# Side-chain swaps in a nanobody against a Deefgea BTB domain-containing protein

The target is a BTB domain-containing protein from Deefgea, possibly a single domain of it.

Target sequence: MAEIKLKRTTWRGAILLEGTEPLMVKVSQASENQLELTSPNALPLDVVMRFYLDVLDASRKNHEYIPMKVKVAESVLVASAHVFRSKLKITQIDEKPLAMLKTALDALN

Starting nanobody (both chains are numbered sequentially): DVQLVESGGGLVQPGGSLRLSCAASESIFRSGYLAWYRQGPGEQRELVAVISSSRDPDYADSVKGRFTISRDNAKNMVYLLMSNLRPEDTAVYYCNRLFGGPWGQGTQVTVSS

In silico complex, binder last:
């Protein structure tokens, strides 16, 4: 039985909202169904958002985007670091993107 | 220097089609993260479509099923095929990397009877 664990990452991502430019974020931890990230601005709560996760491909030389839909479950201001830290649930991810995510997670320690 | 040249815009009736083109430098193409954006009158610039060398394209909900992004690696070109155009698609269209940079002049698309 495989155990799902949050792993530390240095990944980046882009949060997409309709009618605006993407918001660039840093992904500090990830699993198959959750992301923890930091952003310079507050994120909207309880809104399903499109998200692109920036990871290395299998060759470890090229960056790839993994598309998914996410929703902020909680968010807090980390005043000492002047950033917002948010926990997101992955609410929708297709089979190919999910396989790419699993591969990228397996490449982490 | 990074060079992005958009073309193919014009005036079209509702329900019509247009194909936009973007000539991109080799360095942009090697990033693998190419996108089309648009900015309507009085609006903020918004992401329309994304494509990378290693995955299926993705689209804003407002254009899914009507727009198709594609790329030609031999020519360093990115395209946006727009079908079933609506007045709300009227905008200046820009190409760029997903994580942006300097913007080109864009190409105007006007959907009007």
């Amino acid at each position: 039985m495989a155990e799902i664990k949050l792993k530390r990452t240095t990944w980046r991502g882009a949060i997409l909202l309709e009618g605006t430019e993407p918001l660039m974020v840093k992904v500090s931890q990830a699993s198959e169904n959750q992301l923890e990230l930091t952003s310079p601005n507050a994120l909207p709560l309880d809104v399903v958002m499109r998200f692109y996760l920036d990871v290395l491909d299998a060759s470890r030389k090229n960056h790839e985007y993994i598309p998914m839909k996410v929703k902020v479950a909680e968010s807090v201001l980390v005043a000492s670091a002047h950033v917002f830290r948010s926990k997101l649930k992955i609410t929708q991810i297709d089979e190919k993107p999910l396989a790419m995510l699993k591969t990228a997670l397996d490449a982490l320690n | 220097d990074v060079q992005l040249v958009e073309s193919g815009g014009g005036l079209v009736q509702p329900g019509g089609s247009l194909r936009l083109s973007c000539a991109a430098s080799e360095s942009i193409f090697r990033s693998g993260y190419l996108a089309w954006y648009r900015q309507g009158p009085g609006e903020q610039r918004e992401l329309v479509a994304v494509i990378s060398s290693s995955r299926d394209p993705d689209y804003a909900d407002s254009v899914k099923g009507r727009f198709t992004i594609s790329r030609d690696n031999a020519k360093n070109m990115v395209y946006l095929l727009m079908s079933n155009l609506r007045p709300e698609d009227t905008a200046v269209y820009y190409c760029n990397r997903l994580f942006g940079g300097p913007w080109g002049q864009g190409t105007q698309v006007t959907v009007s009877s």

Every structure and outcome here was computed, and none was measured in an experiment.

## 1. D58Y

D58Y, in the binder's CDR2, came out behind the starting design in the prediction. It traded a small acid for a bulky aromatic ring, but neither design was placed reliably on the target, so contacts could not explain the loss.

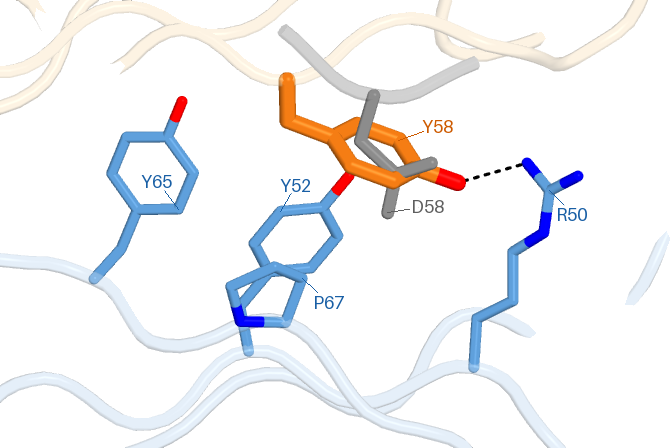
D58Y near target R50, Y52 and Y65, with the old side chain gray, the new one orange and target residues blue. In every panel, a dashed line is a polar contact in that particular model; the description keeps to bonds found in a majority of the models.

## 2. L98F

The CDR3 swap L98F was predicted to be tolerated, with no gain. The side chain stayed hydrophobic while growing larger, and the binding position remained uncertain.

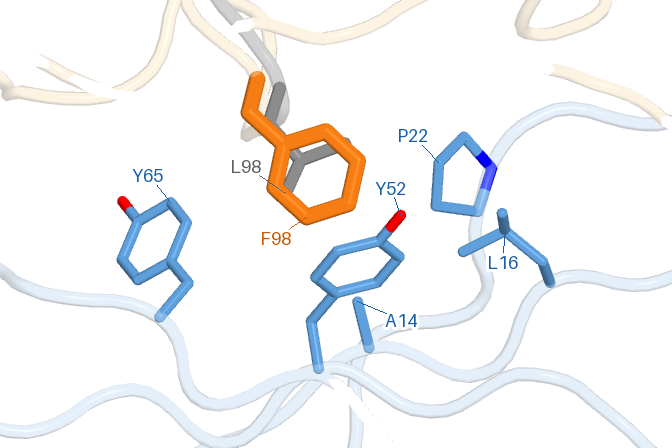
L98F with target L16, P22, Y52 and Y65.

## 3. V50M

V50M, in CDR2, made no appreciable predicted difference. The longer, flexible methionine rested against target Y52, but the swap was not kept.

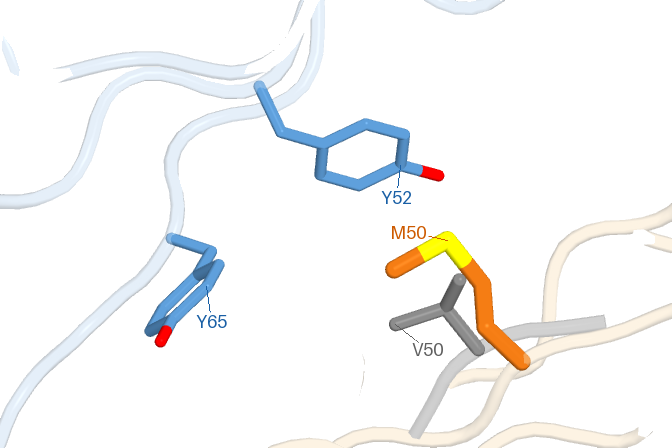
V50M with target Y52 and Y65.

## 4. V50M, L98Y, F99V

Combining V50M with the CDR3 swaps L98Y and F99V gave a predicted loss. The model found no dependable arrangement for this candidate. Since V50M alone had been neutral, the CDR3 pair was the likelier cause.

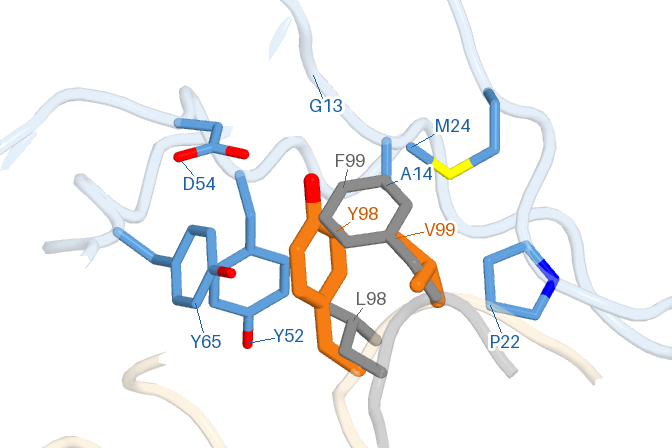
L98Y and F99V with target A14, M24, Y52 and Y65.

## 5. G32K, S54D, R55G

G32K in CDR1, with S54D and R55G in CDR2, came out level in the prediction. Binder K32 formed a salt bridge with target E64, binder D54 formed one with target K96, and binder G55 made no lasting contact. Despite the complementary charges, the starting design remained the running best.

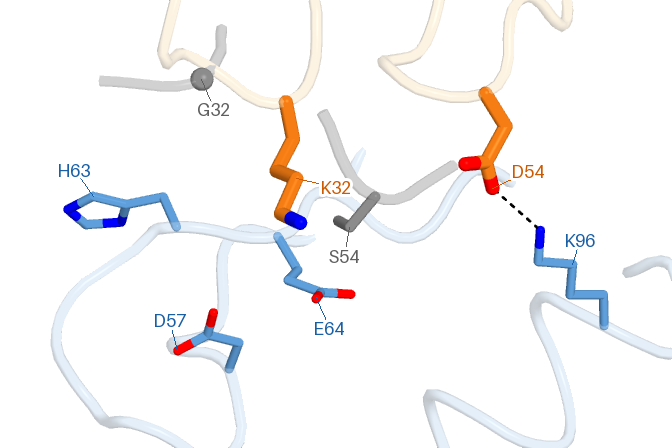
G32K and S54D with target E64 and K96.

## 6. S31L, R55N, D58Y

The predicted effect of S31L in CDR1, together with R55N and D58Y, was negative. No trustworthy contacts emerged. D58Y had already lost alone and may have accounted for this result too.

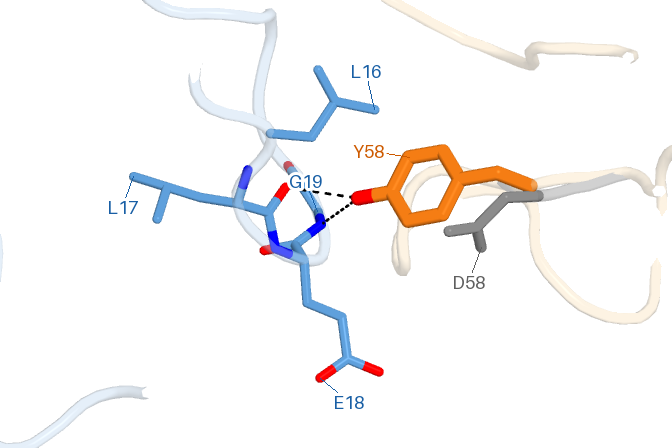
D58Y near target L16, E18 and G19, with the old binder laid onto the new pose.

## 7. Y33F

Y33F, in CDR1, was predicted to be neutral. It kept the ring and removed the hydroxyl, but with the binder's placement still unresolved, it revealed little about either group.

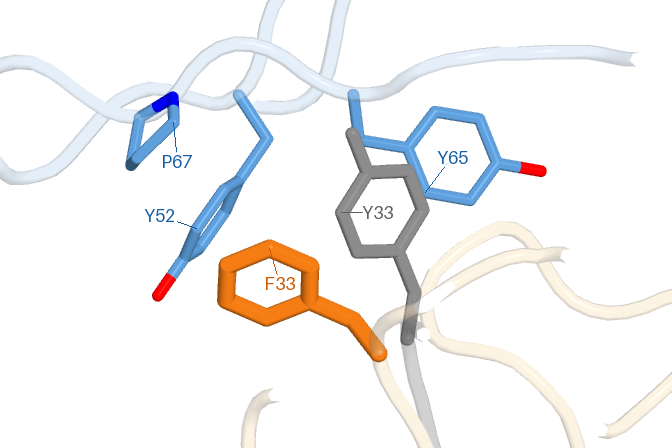
Y33F near target Y52, Y65 and P67, with the old binder laid onto the new pose.

## 8. Y59L

The CDR2 swap Y59L left the prediction essentially unchanged. The leucine only grazed target R50, and it was not retained.

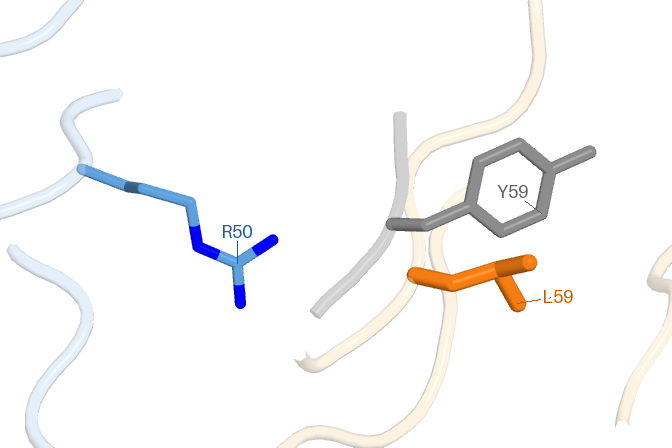
Y59L with target R50.

## 9. S54D

S54D alone came out ahead in the prediction and became the running best. The model could now place the binder, with the new aspartate just reaching K96 in a target helix. Attraction between opposite charges may have helped, although so light a contact was an incomplete explanation. The same swap had brought no gain alongside G32K and R55G, suggesting that one or both had offset it.

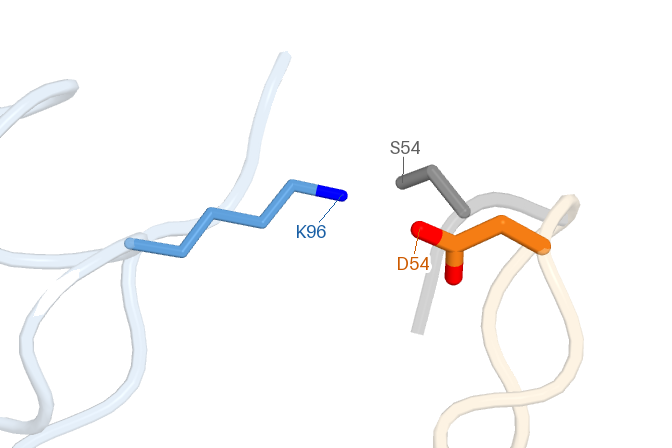
S54D near target K96, with the old binder laid onto the new pose.

## 10. Y33N, L98G, F99V

Together, Y33N, L98G and F99V were predicted to be severely damaging. In the running best, binder Y33 lay against target Y52 and Y65 and hydrogen-bonded to the latter's backbone. Binder L98 also touched target Y52, while binder F99 covered target G13, A14, M24, D54 and Y65.

With all three side chains shortened, the binder no longer had a well-defined position. Loss of hydrophobic surface was a plausible cause, though no single swap could be blamed.

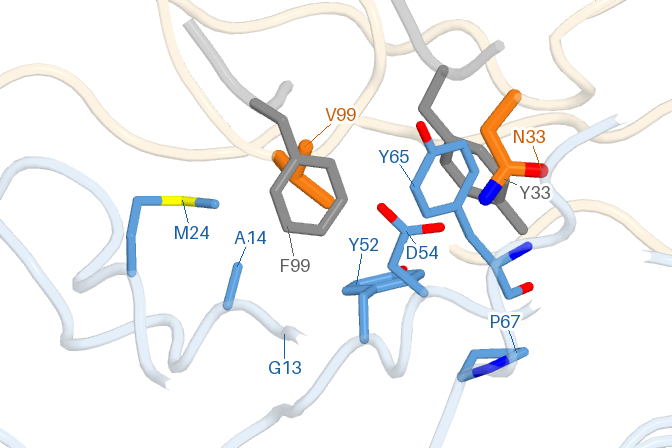
F99V and Y33N with target A14, M24, Y52 and Y65.

## 11. D58A

D58A was expected to reduce affinity sharply. Binder D58 had formed a salt bridge with target R50 and a hydrogen bond to target Y52. Alanine could supply neither, and the modelled placement became unreliable. Together with the earlier loss for tyrosine, this suggested that the position needed its carboxylate.

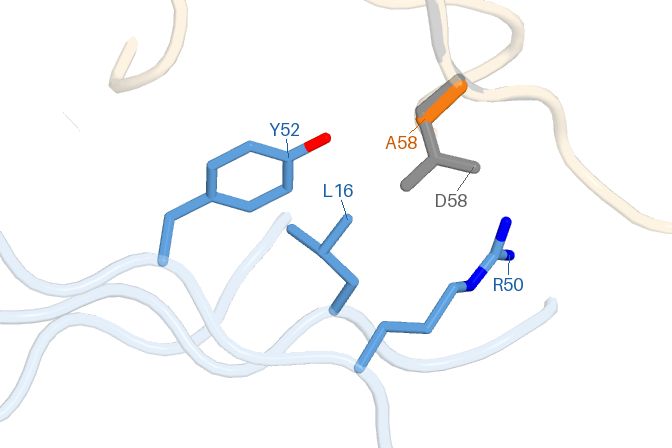
D58A near target R50 and Y52, with the variant laid onto the earlier design's pose.

## 12. G32L

G32L came out behind in the prediction. Binder G32 had no persistent target contact to lose, yet the leucine version could not be placed with confidence. Glycine permits backbone shapes that other residues disfavor, so the cost may have arisen within CDR1 itself.

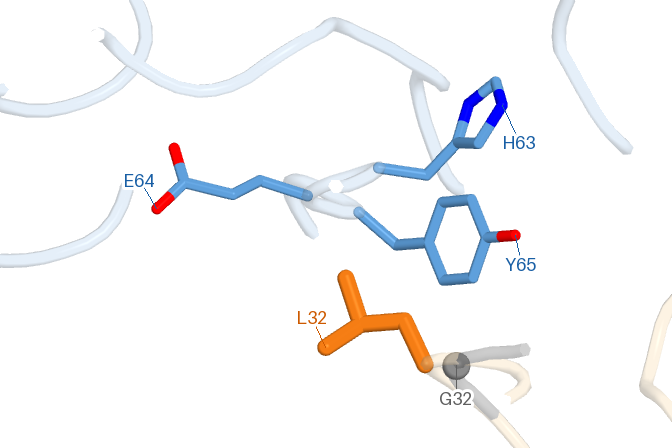
G32L near target H63, E64 and Y65, with the variant laid onto the earlier design's pose.

## 13. L98Y

L98Y produced a large predicted loss. Leucine had sat against target Y52, whereas tyrosine left the complex poorly defined. The bigger ring and its hydroxyl may have been hard to accommodate there. Phenylalanine had been tolerated, but only in a design with no settled interface to disturb.

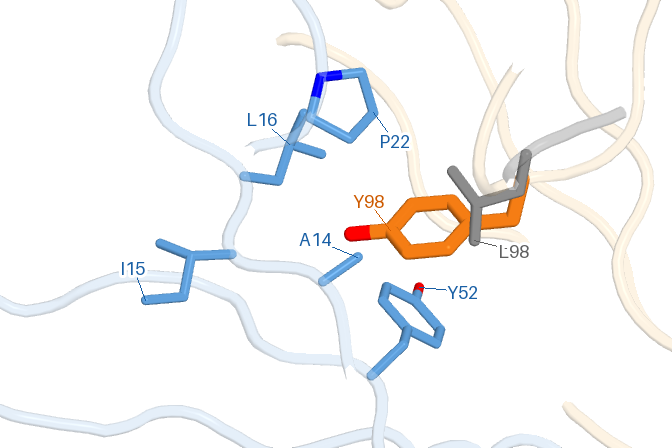
L98Y with target A14, L16, P22 and Y52.

## 14. S31V, Y33L, L98N

The candidate carrying S31V, Y33L and L98N was expected to enhance affinity greatly, and it became the running best. Binder residue 31 lost its backbone hydrogen bond to target Y65. Binder L33 kept contact with target Y52 and Y65, though without tyrosine's hydrogen bond, and binder residue 98 shifted from target Y52 to Y65.

Elsewhere, binder R30 gained contact with target N62, and framework Y37 with target E21 and P22, while binder F99 left target G13. These wider changes suggested that the binder had settled into a better fit, but the credit could not be divided among the swaps.

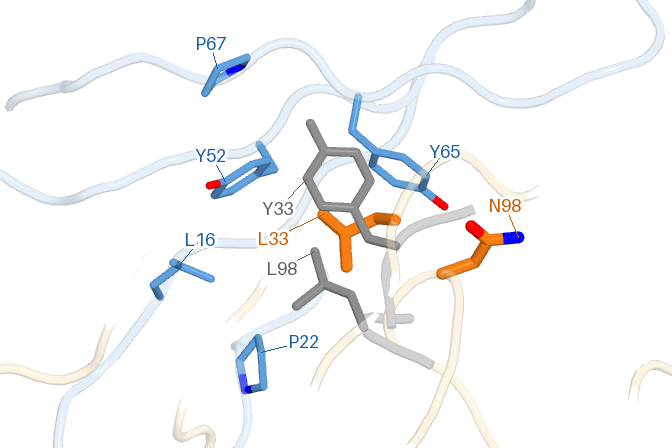
Y33L and L98N with target P22, Y52 and Y65.

## 15. S52T

The CDR2 swap S52T was predicted to be advantageous and was carried forward. Serine had made no consistent contact, whereas threonine lay against target Y52. Threonine keeps the hydroxyl and adds a methyl group, which probably filled a small gap beside the aromatic ring.

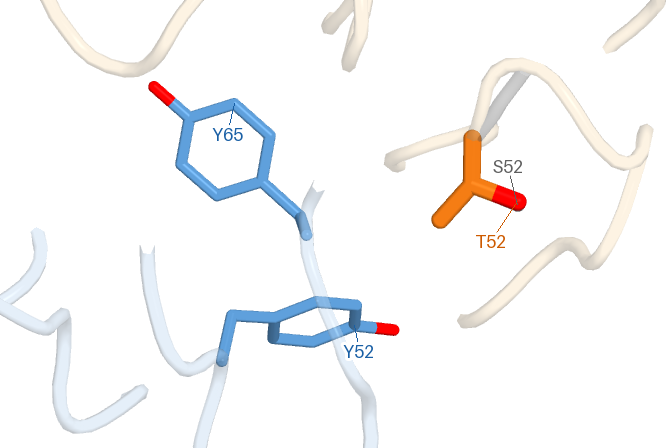
Binder S52T with target Y52 and Y65.

## 16. R30Q

For R30Q, in CDR1, the predicted effect was negligible. Glutamine preserved arginine's contact with target N62 and added a hydrogen bond to it. Either long polar side chain seemed adequate beside this target loop, and the running best kept its arginine.

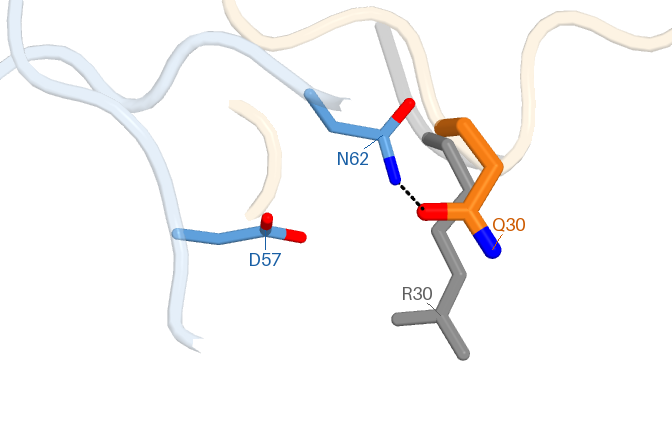
R30Q with target D57 and N62.

## 17. G32R, V50M, T52P

G32R, V50M and T52P together fell far behind in the prediction. Where glycine had only brushed target H63 and Y65, binder R32 leaned on target Y65 and formed a salt bridge with target E64. Binder M50 kept valine's contact with target Y52 and also reached L16, while binder R55 picked up target Y65 and P67.

However, binder P52 and L33 both lost contact with target Y52, binder R30 left target N62, and binder Y37 left target E21. Binder D54 also approached the like-charged target E64. The interface appeared to have shifted unfavorably, perhaps because CDR1 lost a glycine or CDR2 gained a rigid proline.

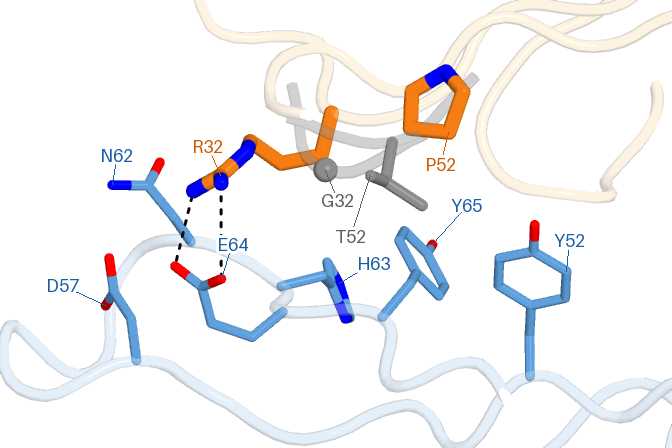
G32R and T52P with target Y52, E64 and Y65.

## 18. G32T

The predicted effect of G32T was negative. Threonine replaced glycine's faint contacts with a firmer one against target H63, including a hydrogen bond to its backbone, so the contacts did not explain the loss. As with leucine, a cost to loop shape was possible. Lysine had been tolerated here, but only alongside other swaps on the starting design.

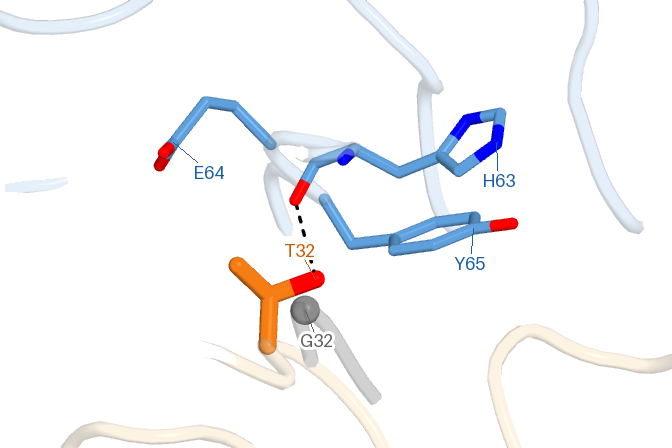
G32T with target H63, E64 and Y65.

## What this target wants from a binder

The best design overall was candidate 15, carrying S31V, Y33L, S52T, S54D and L98N. It came out far ahead of the start in the prediction, with a confidently modelled interface.

Final sequence: DVQLVESGGGLVQPGGSLRLSCAASESIFRVGLLAWYRQGPGEQRELVAVITSDRDPDYADSVKGRFTISRDNAKNMVYLLMSNLRPEDTAVYYCNRNFGGPWGQGTQVTVSS

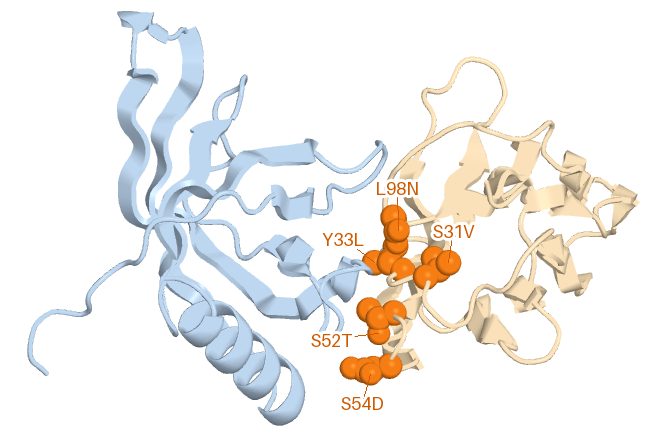
The final complex, with the target pale blue, the binder pale orange and side chains that differ from the start as orange spheres.

The predictions favored close packing around Y52 and Y65 on the target's strands. Binder L33 touched both, binder V50 and T52 met target Y52, and binder N98 lay against target Y65 with a backbone hydrogen bond to it. Around these compact side chains, the large ring of binder F99 spanned both tyrosines and target A14, L16, P22 and M24, although it was never swapped alone.

The predictions also favored aspartates at binder positions 58 and 54, which formed salt bridges with target R50 and K96, respectively. At binder position 30, arginine or glutamine served equally beside target N62.

The framework held the target loop from E18 to P22 through binder Y37, R45, E46, L47 and D61, including a salt bridge from binder R45 to target E21 and hydrogen bonds between the backbones. These positions went untested, as did the like-charge pairings of binder D61 with target E18 and binder K64 with target R50.

The predictions argued against removing the acid at binder position 58, putting tyrosine at 98, shortening 33, 98 and 99 together, or replacing glycine 32. An added salt bridge or hydrogen bond did not by itself ensure a predicted gain.